# A Helical Minibinder on a Bacterial Holliday Junction Resolvase

## The target and its site

The target is a Holliday junction resolvase from Bacteria, an enzyme that cuts four-way DNA junctions; the chain shown may be one domain of it. Everything here, structures and outcomes alike, is computed by a model rather than measured in a laboratory.

Target sequence: MANPQKSKGDNYERELATYLNEQVFGEEQCQRAPLSGGGKSGIVIAGGADLVGTPDVFIEAKRVERLNVRDAMRQAERNIDRSSTSDVPVVITRRNREATGDSLVVMRMKDWKKLYKQFLLFNGKIKDEPHVVSR

The site is mostly loop. It offers a nonpolar surface (P34, L35, I43, I45, V52), two positive side chains (R14, on a helix, and R32) and a negative one (E28). Its loops also expose backbone groups that can hydrogen-bond.

The binder is an 87-residue helical minibinder that meets the target through helices 1, 4 and 5.

Starting binder: QELSPSNVALLQRFFRAVARAQGVSEEIIDKYVKLFTGSPEKLKKVFKALAKHIPDPLDQKDFEGNMKWFVRELLNGRGAELAALLQ

Predicted starting complex, target first:
């Protein structure tokens, strides 16, 4: 074992990618981001996201026993600002010995509301037209 | 669907950056980069062959996935966004 701390983080990213490919995409679409270690190139692909192939979301993956949620969100947002992308920042986290599907997903309310709206539109619970204020 | 010549050039830049980060020699990188075409099927074979120069099997799989991801992004018309990331 060359670096247990790095191996833990890399493995969680692979685990999440596998989970999303199987449960969301139905094919091998996402994986760990290239050049995530900073490398000799100095190039930062995906703006520092932990996964690539996840359309419209910028994923920060944290396998830790205690997470500072606000620090993690700010880090993701700083990385997005540097990359000039419109991706939604998403922090995904679990502790040791938790199932991948029991991971927590942290989003800003301003972003989560967009997902919720689309979900409701898909299920026919609301309509995509200007709201008329009912009295 | 095939990559345009400009998209192949962009893929070559990305390929060099990722392969260098994995410690692959410039001689080996130059050898494989010359095999690039616009064909995704032929590109997959090139990526697989170069990946064998990466010792760790998990790193080999990550490399192949990243190369296929980049090709897919190019085919979906996101070349300009990817070019900005490679600046």
């Amino acid at each position: 074992m060359a670096n247990p701390q790095k191996s833990k983080g890399d493995n969680y990213e692979r685990e999440l990618a596998t989970y999303l490919n199987e449960q969301v995409f139905g094919e091998e679409q996402c994986q760990r981001a290239p050049l995530s270690g900073g490398g000799k190139s100095g190039i930062v692909i995906a703006g520092g996201a932990d996964l690539v192939g996840t359309p419209d979301v910028f994923i920060e993956a944290k396998r830790v026993e205690r997470l500072n949620v606000r620090d993690a969100m700010r880090q993701a947002e700083r990385n997005i600002d540097r990359s000039s992308t419109s991706d939604v920042p998403v922090v995904i986290t679990r502790r040791n010995r938790e199932a991948t599907g029991d991971s927590l997903v942290v989003m800003r309310m301003k972003d989560w509301k967009k997902l919720y709206k689309q979900f409701l539109l898909f299920n026919g619970k609301i309509k995509d037209e200007p709201h008329v204020v009912s009295r | 669907q095939e990559l345009s010549p400009s998209n192949v050039a962009l893929l070559q830049r990305f390929f060099r950056a990722v392969a260098r980060a994995q410690g692959v020699s410039e001689e080996i990188i130059d050898k494989y980069v010359k095999l690039f075409t616009g064909s995704p099927e032929k590109l997959k074979k090139v990526f697989k062959a170069l990946a064998k120069h990466i010792p760790d099997p998990l790193d080999q799989k990550d490399f192949e996935g990243n190369m296929k991801w980049f090709v897919r992004e190019l085919l979906n018309g996101r070349g300009a966004e990817l070019a900005a990331l490679l600046q």

In the starting model, F14 and V18 on helix 1 and L85 and L86 on helix 5 cover nonpolar residues of the target. Helix 4 lies between them, with W69 on I45 and V52, and D59 and D62 facing the arginines.

## Helix 4 and helix 5 over the loops

The first variant is R72N. In helix 4 of the starting design, R72 lies against the target's Q29 and hydrogen-bonds to its backbone. Predicted binding is essentially unchanged, so the starting design remains the best design so far. N72 keeps no steady contact with the target, while the binder's W69 gains one with P34. The shorter side chain probably cannot reach Q29, a loss that seems to cost little here.

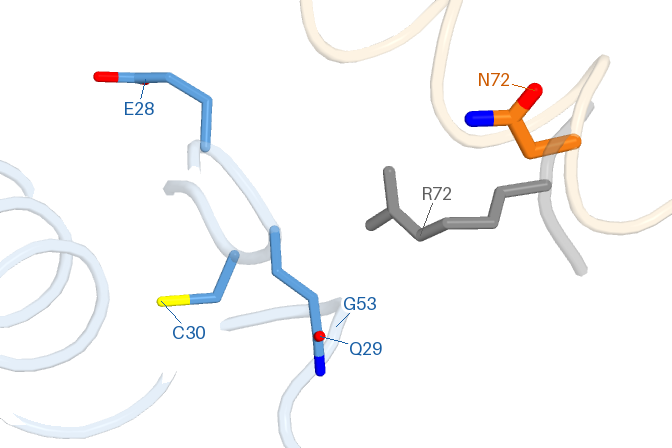
Close-up of R72N, with the old side chain gray, the new one orange and the target's residues, including E28 and Q29, blue. The close-ups each come from a single predicted structure, whose polar contacts are dashed; some don't hold up in repeat predictions, and the text doesn't count them.

The second variant, L86I, changes a helix 5 leucine that rests on the target's I43. It scores level with the best design so far and is not carried forward. I86 touches both I43 and I45, as might be expected when one nonpolar side chain replaces another of similar size.

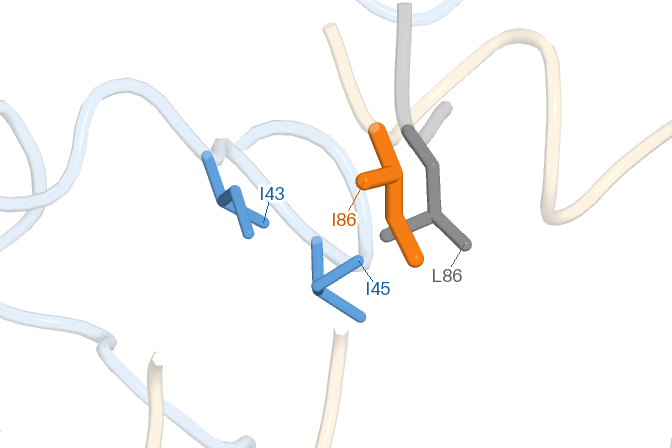
Close-up of L86I beside the target's I43 and I45.

The next variant combines D62N, R72K and L86M. Before the changes, D62 forms salt bridges with the target's R14 and R32, R72 holds Q29, and L86 covers I43. The triple variant comes out behind in the prediction and is set aside. The model does not settle on a reliable placement, so the new contacts cannot be read. Losing the negative charge of D62 may contribute, but the three changes cannot be separated.

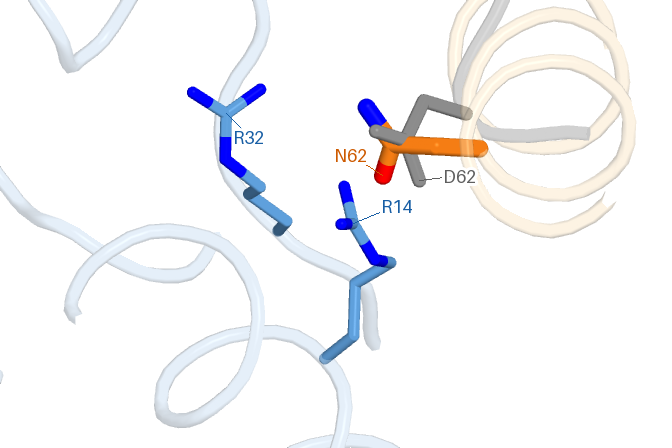
Close-up of D62N beside the target's R14 and R32.

L58Y alters a helix 4 leucine that lies against the target's R14. The variant scores below the best design so far, which stays as it was. Its modelled pose is too uncertain to show what Y58 touches; the larger aromatic ring may simply fit poorly.

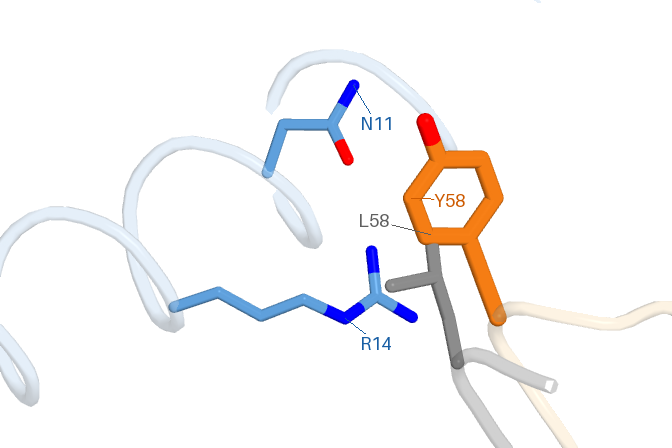
Close-up of L58Y beside the target's N11 and R14.

N66Y is also on helix 4, where N66 sits against the target's P34. This change is predicted to be harmful, and it is dropped. Again the placement is unreliable, and the contacts offer no explanation beyond the possibility that tyrosine is too bulky.

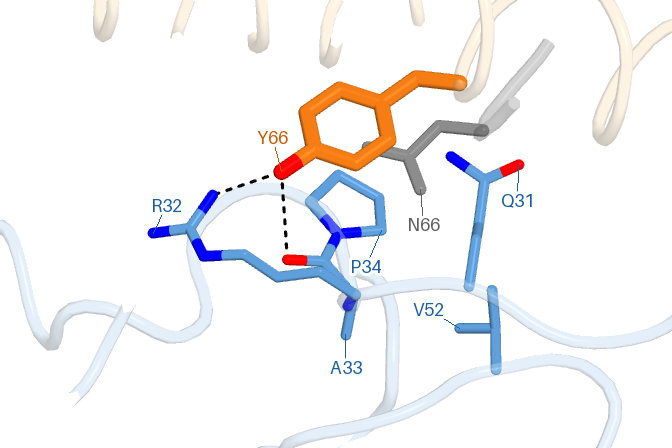
Close-up of N66Y beside the target's Q31, R32 and P34.

## Helix 1 at L35, helix 4 at P34

A21E changes a small helix 1 residue that only grazes the target's L35. The variant comes out ahead in the prediction, and A21E is carried forward. E21 lies against L35 and its side chain hydrogen-bonds to the L35 backbone. The likely reason is reach: glutamate has a longer, polar side chain where alanine has only a methyl group.

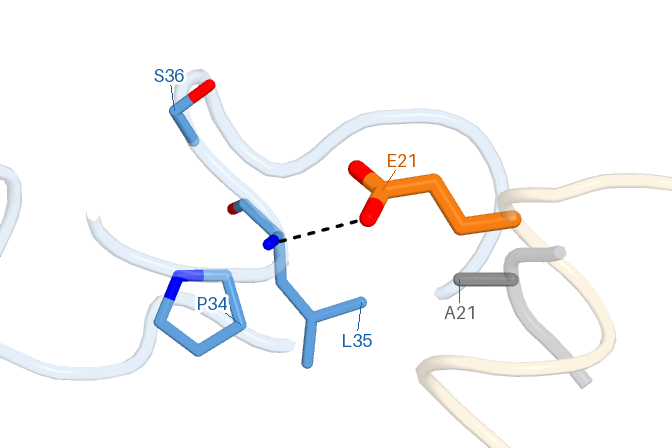
Close-up of A21E beside the target's P34, L35 and S36.

N66Q returns to the helix 4 residue resting on P34. Predicted binding is improved, and Q66 joins E21 in the best design so far. Q66 keeps the contact with P34 and adds a side-chain hydrogen bond to the backbone of R32. Glutamine carries the same amide as asparagine on a longer chain, which probably lets it do both. F14 also gains contact with L35, and D62 with R14.

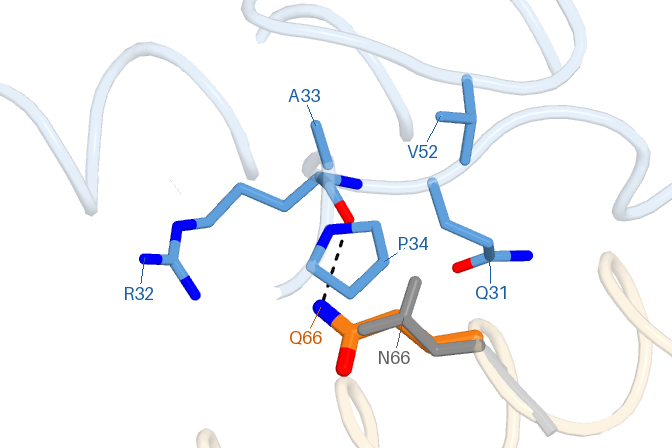
Close-up of N66Q beside the target's R32 and P34.

Another variant makes W69F, R72K and L86F together. W69 covers the target's I45 and V52, R72 holds Q29, and L86 now touches both I43 and I45. The variant scores far below the best design so far, and none of its changes is kept. F69 retains only V52, K72 has little more than a brush with E28, and F86 retains only I43. The binder's F70 picks up P34 and I45, but F14 loses P34 and L35. The lost nonpolar contact plausibly matters, though no single change can be blamed.

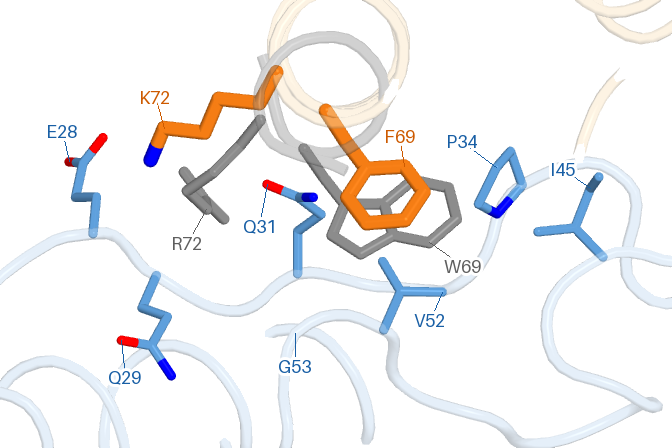
Close-up of W69F and R72K beside the target's E28, Q29, I45 and V52.

## Helix 4 from E28 to R14

K68R swaps one positive helix 4 residue for another; K68 has only a slight contact with the target's E28. The change is predicted to be helpful, and R68 enters the best design so far. R68 forms a salt bridge with E28, and the binder's R20 gains a backbone hydrogen bond to the target's K40. Arginine's longer, broader charged group may pair more readily with the glutamate.

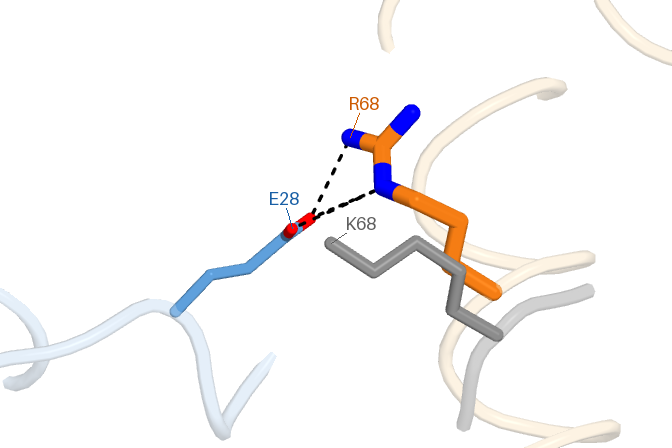
Close-up of K68R beside the target's E28.

L58P revisits the leucine lying against R14. Predicted binding is strongly reduced, and leucine stays. The whole pose shifts, P58 has no steady contact with the target, and the R20 bond to K40 disappears. Proline commonly disturbs helices, which is a likely cause here.

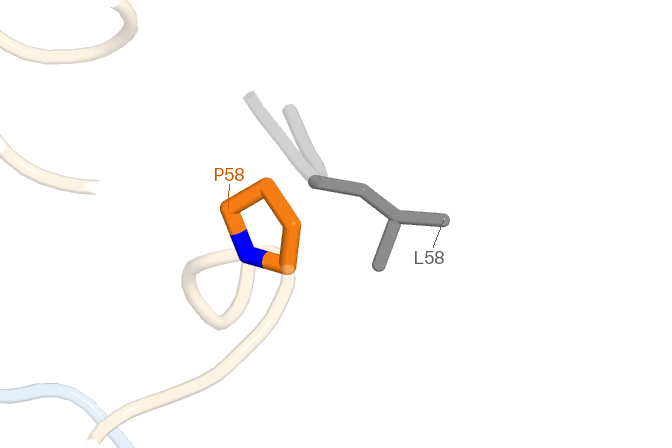
Close-up of L58P, with the old binder laid onto the new pose and no target residue close enough to be drawn.

F70E replaces a helix 4 phenylalanine that makes slight contact with the target's I45. It falls far behind in the prediction, and F70 is retained. E70 has no steady contact with the target. W69 gains Q31, but L86 loses I45 and R20 loses K40. A charged side chain is probably a poor substitute for an aromatic one near this nonpolar surface.

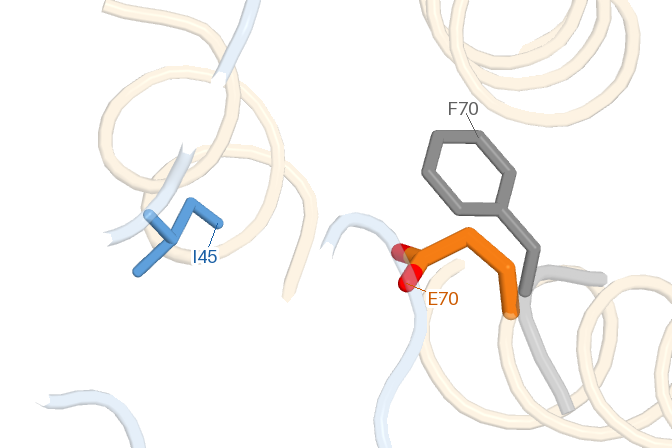
Close-up of F70E beside the target's I45.

## Helix 1 at L35, helix 4 at R14 and E28

E21D shortens the helix 1 acid that rests on the target's L35. The variant scores below the best design so far, so glutamate remains. D21 hydrogen-bonds to the backbone of K40 instead and no longer covers L35. L58 gains a backbone hydrogen bond to R14 and W69 gains P34, while D59 loses its salt bridge with R14 and R20 its bond to K40. The charge is unchanged, so the shorter reach is the likelier problem.

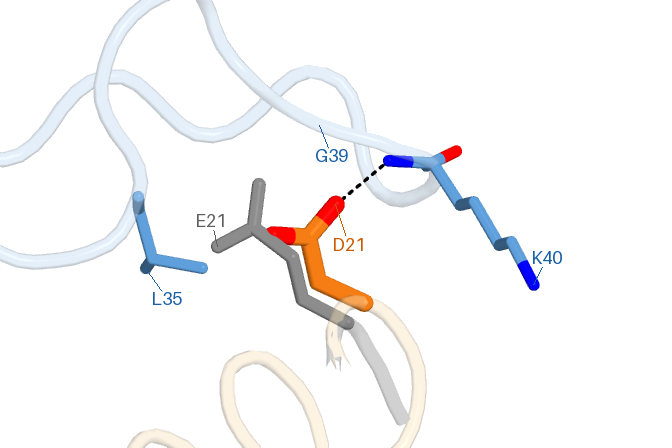
Close-up of E21D beside the target's L35 and K40.

L58F places a phenylalanine where leucine touches R14. Predicted binding is reduced, and the change is not kept. F58 still lies against R14, although R20 loses K40. Since the direct contact survives, it does not explain the result; the ring's size may be at fault.

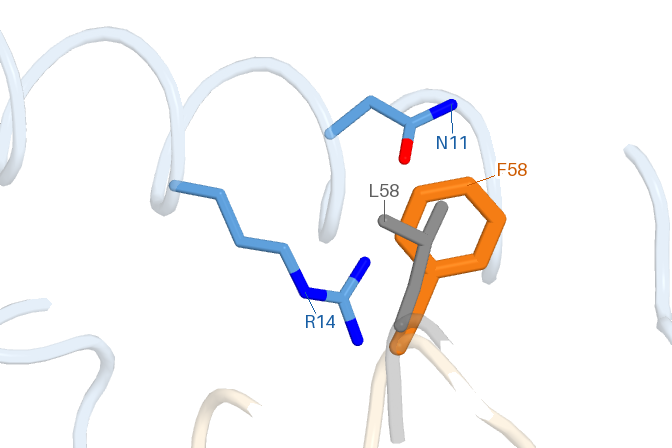
Close-up of L58F beside the target's N11 and R14.

The next variant joins G65H, R68K and W69M on helix 4. G65 lightly touches the target's E28 and Q31, R68 is paired with E28, and W69 covers I45 and V52. Together the changes are predicted to be very harmful, and all are discarded. With no dependable pose, the new contacts are unknown. Loss of the broad aromatic surface of W69 is one possible reason, but the changes are not isolated.

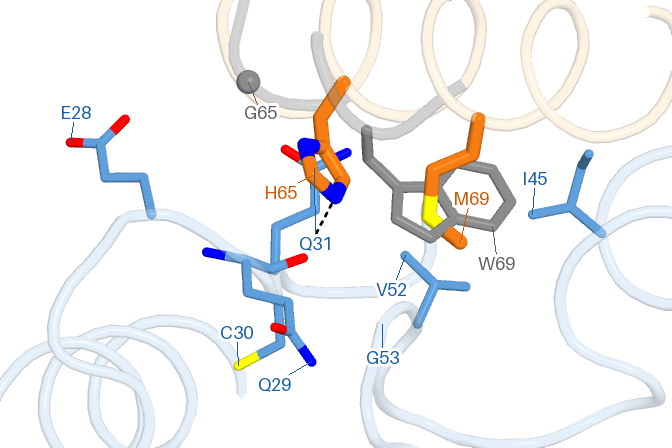
Close-up of G65H and W69M beside the target's E28, Q31, I45 and V52.

## Helix 5 at A46, helix 4 at the arginines

A further variant combines L50V on helix 3 with E81K and L85E on helix 5. L50 and E81 have no steady contact with the target, while L85 rests on I45. The variant scores above the best design so far, and all three changes are carried forward. V50 and K81 still touch nothing steadily, whereas the side chain of E85 hydrogen-bonds to the backbone of A46. That bond may outweigh the lost nonpolar contacts, which include F14 with L35 and L86 with I45, but the credit cannot be divided.

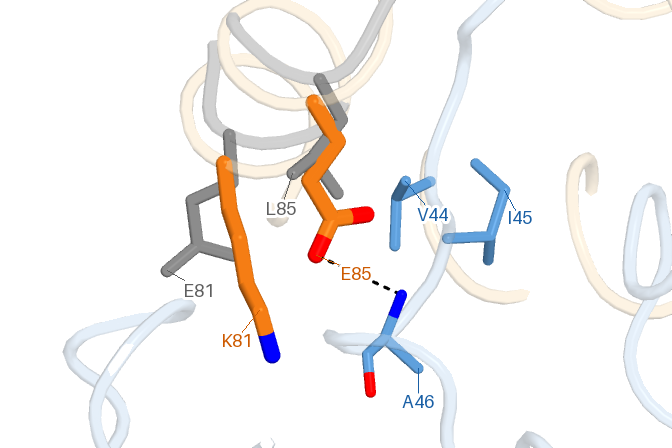
Close-up of E81K and L85E beside the target's V44, I45 and A46.

D62N now appears alone. D62 lies against the target's R14 and forms salt bridges with R14 and R32. Predicted binding drops sharply, and aspartate stays. N62 only skims Q31 and R32. K61 gains a salt bridge with E28, E85 a hydrogen bond to the G47 backbone and L86 a contact with I45, but L58 loses R14 and R72 its salt bridge with E28. Neutral asparagine cannot replace the charge pairing with two arginines, the most likely reason for the drop.

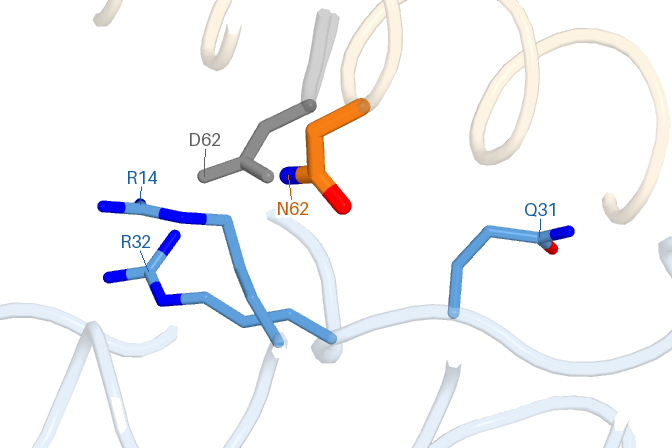
Close-up of D62N beside the target's R14, Q31 and R32.

L58D puts an acid where leucine meets R14. It ranks about equal to the best design so far, which is left as it was. D58 still lies against R14, with no salt bridge recorded. An acid beside an arginine is reasonable chemistry, but here it brings no predicted gain.

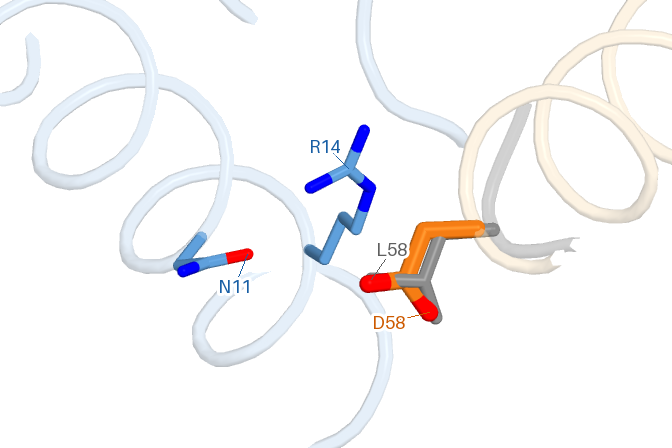
Close-up of L58D beside the target's N11 and R14.

## The complete interface

The best design overall carries A21E, N66Q, K68R, L50V, E81K and L85E. It scores far above the starting design, and its interface is modelled with confidence, though whether it really binds is unknown.

Final binder: QELSPSNVALLQRFFRAVAREQGVSEEIIDKYVKLFTGSPEKLKKVFKAVAKHIPDPLDQKDFEGQMRWFVRELLNGRGAKLAAELQ

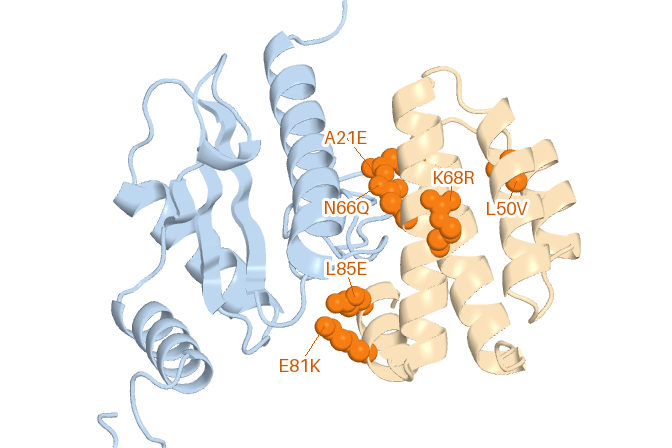
The whole final complex, with the target pale blue, the binder pale orange and the side chains that differ from the start shown as orange spheres.

## What this target wants from a binder

The predictions favor a nonpolar core with polar contacts around it. F14, A17 and V18 on helix 1, W69 on helix 4 and L86 on helix 5 cover P34, L35, I43, I45 and V52. Position 86 accepts isoleucine as readily as leucine. Keeping tryptophan at 69 is prudent, although its replacements were tried only alongside other changes. F70 should stay nonpolar: glutamate there is predicted to be very harmful.

Charge matters most clearly at position 62, where aspartate faces R14 and R32 and asparagine alone is costly in the prediction. D59 also pairs with R14, but was never varied. Opposite E28, arginine is favored over lysine at 68. R72 pairs with E28 in the final model, yet asparagine there was harmless in the starting design, so its importance is unsettled.

Polar side chains of the right length can reach the loop backbone. Glutamate at 21 suits L35 better than alanine or aspartate, and glutamine at 66 reaches R32 while asparagine does not and tyrosine fares worse. Glutamate at 85 reaches A46, but its benefit is not isolated from L50V and E81K.

At position 58, leucine and aspartate are predicted to be equivalent, while tyrosine and phenylalanine are worse and proline much worse. The broad lesson is to avoid bulky rings at 58 and 66, proline within helix 4, and any change that removes the negative charge facing the arginines.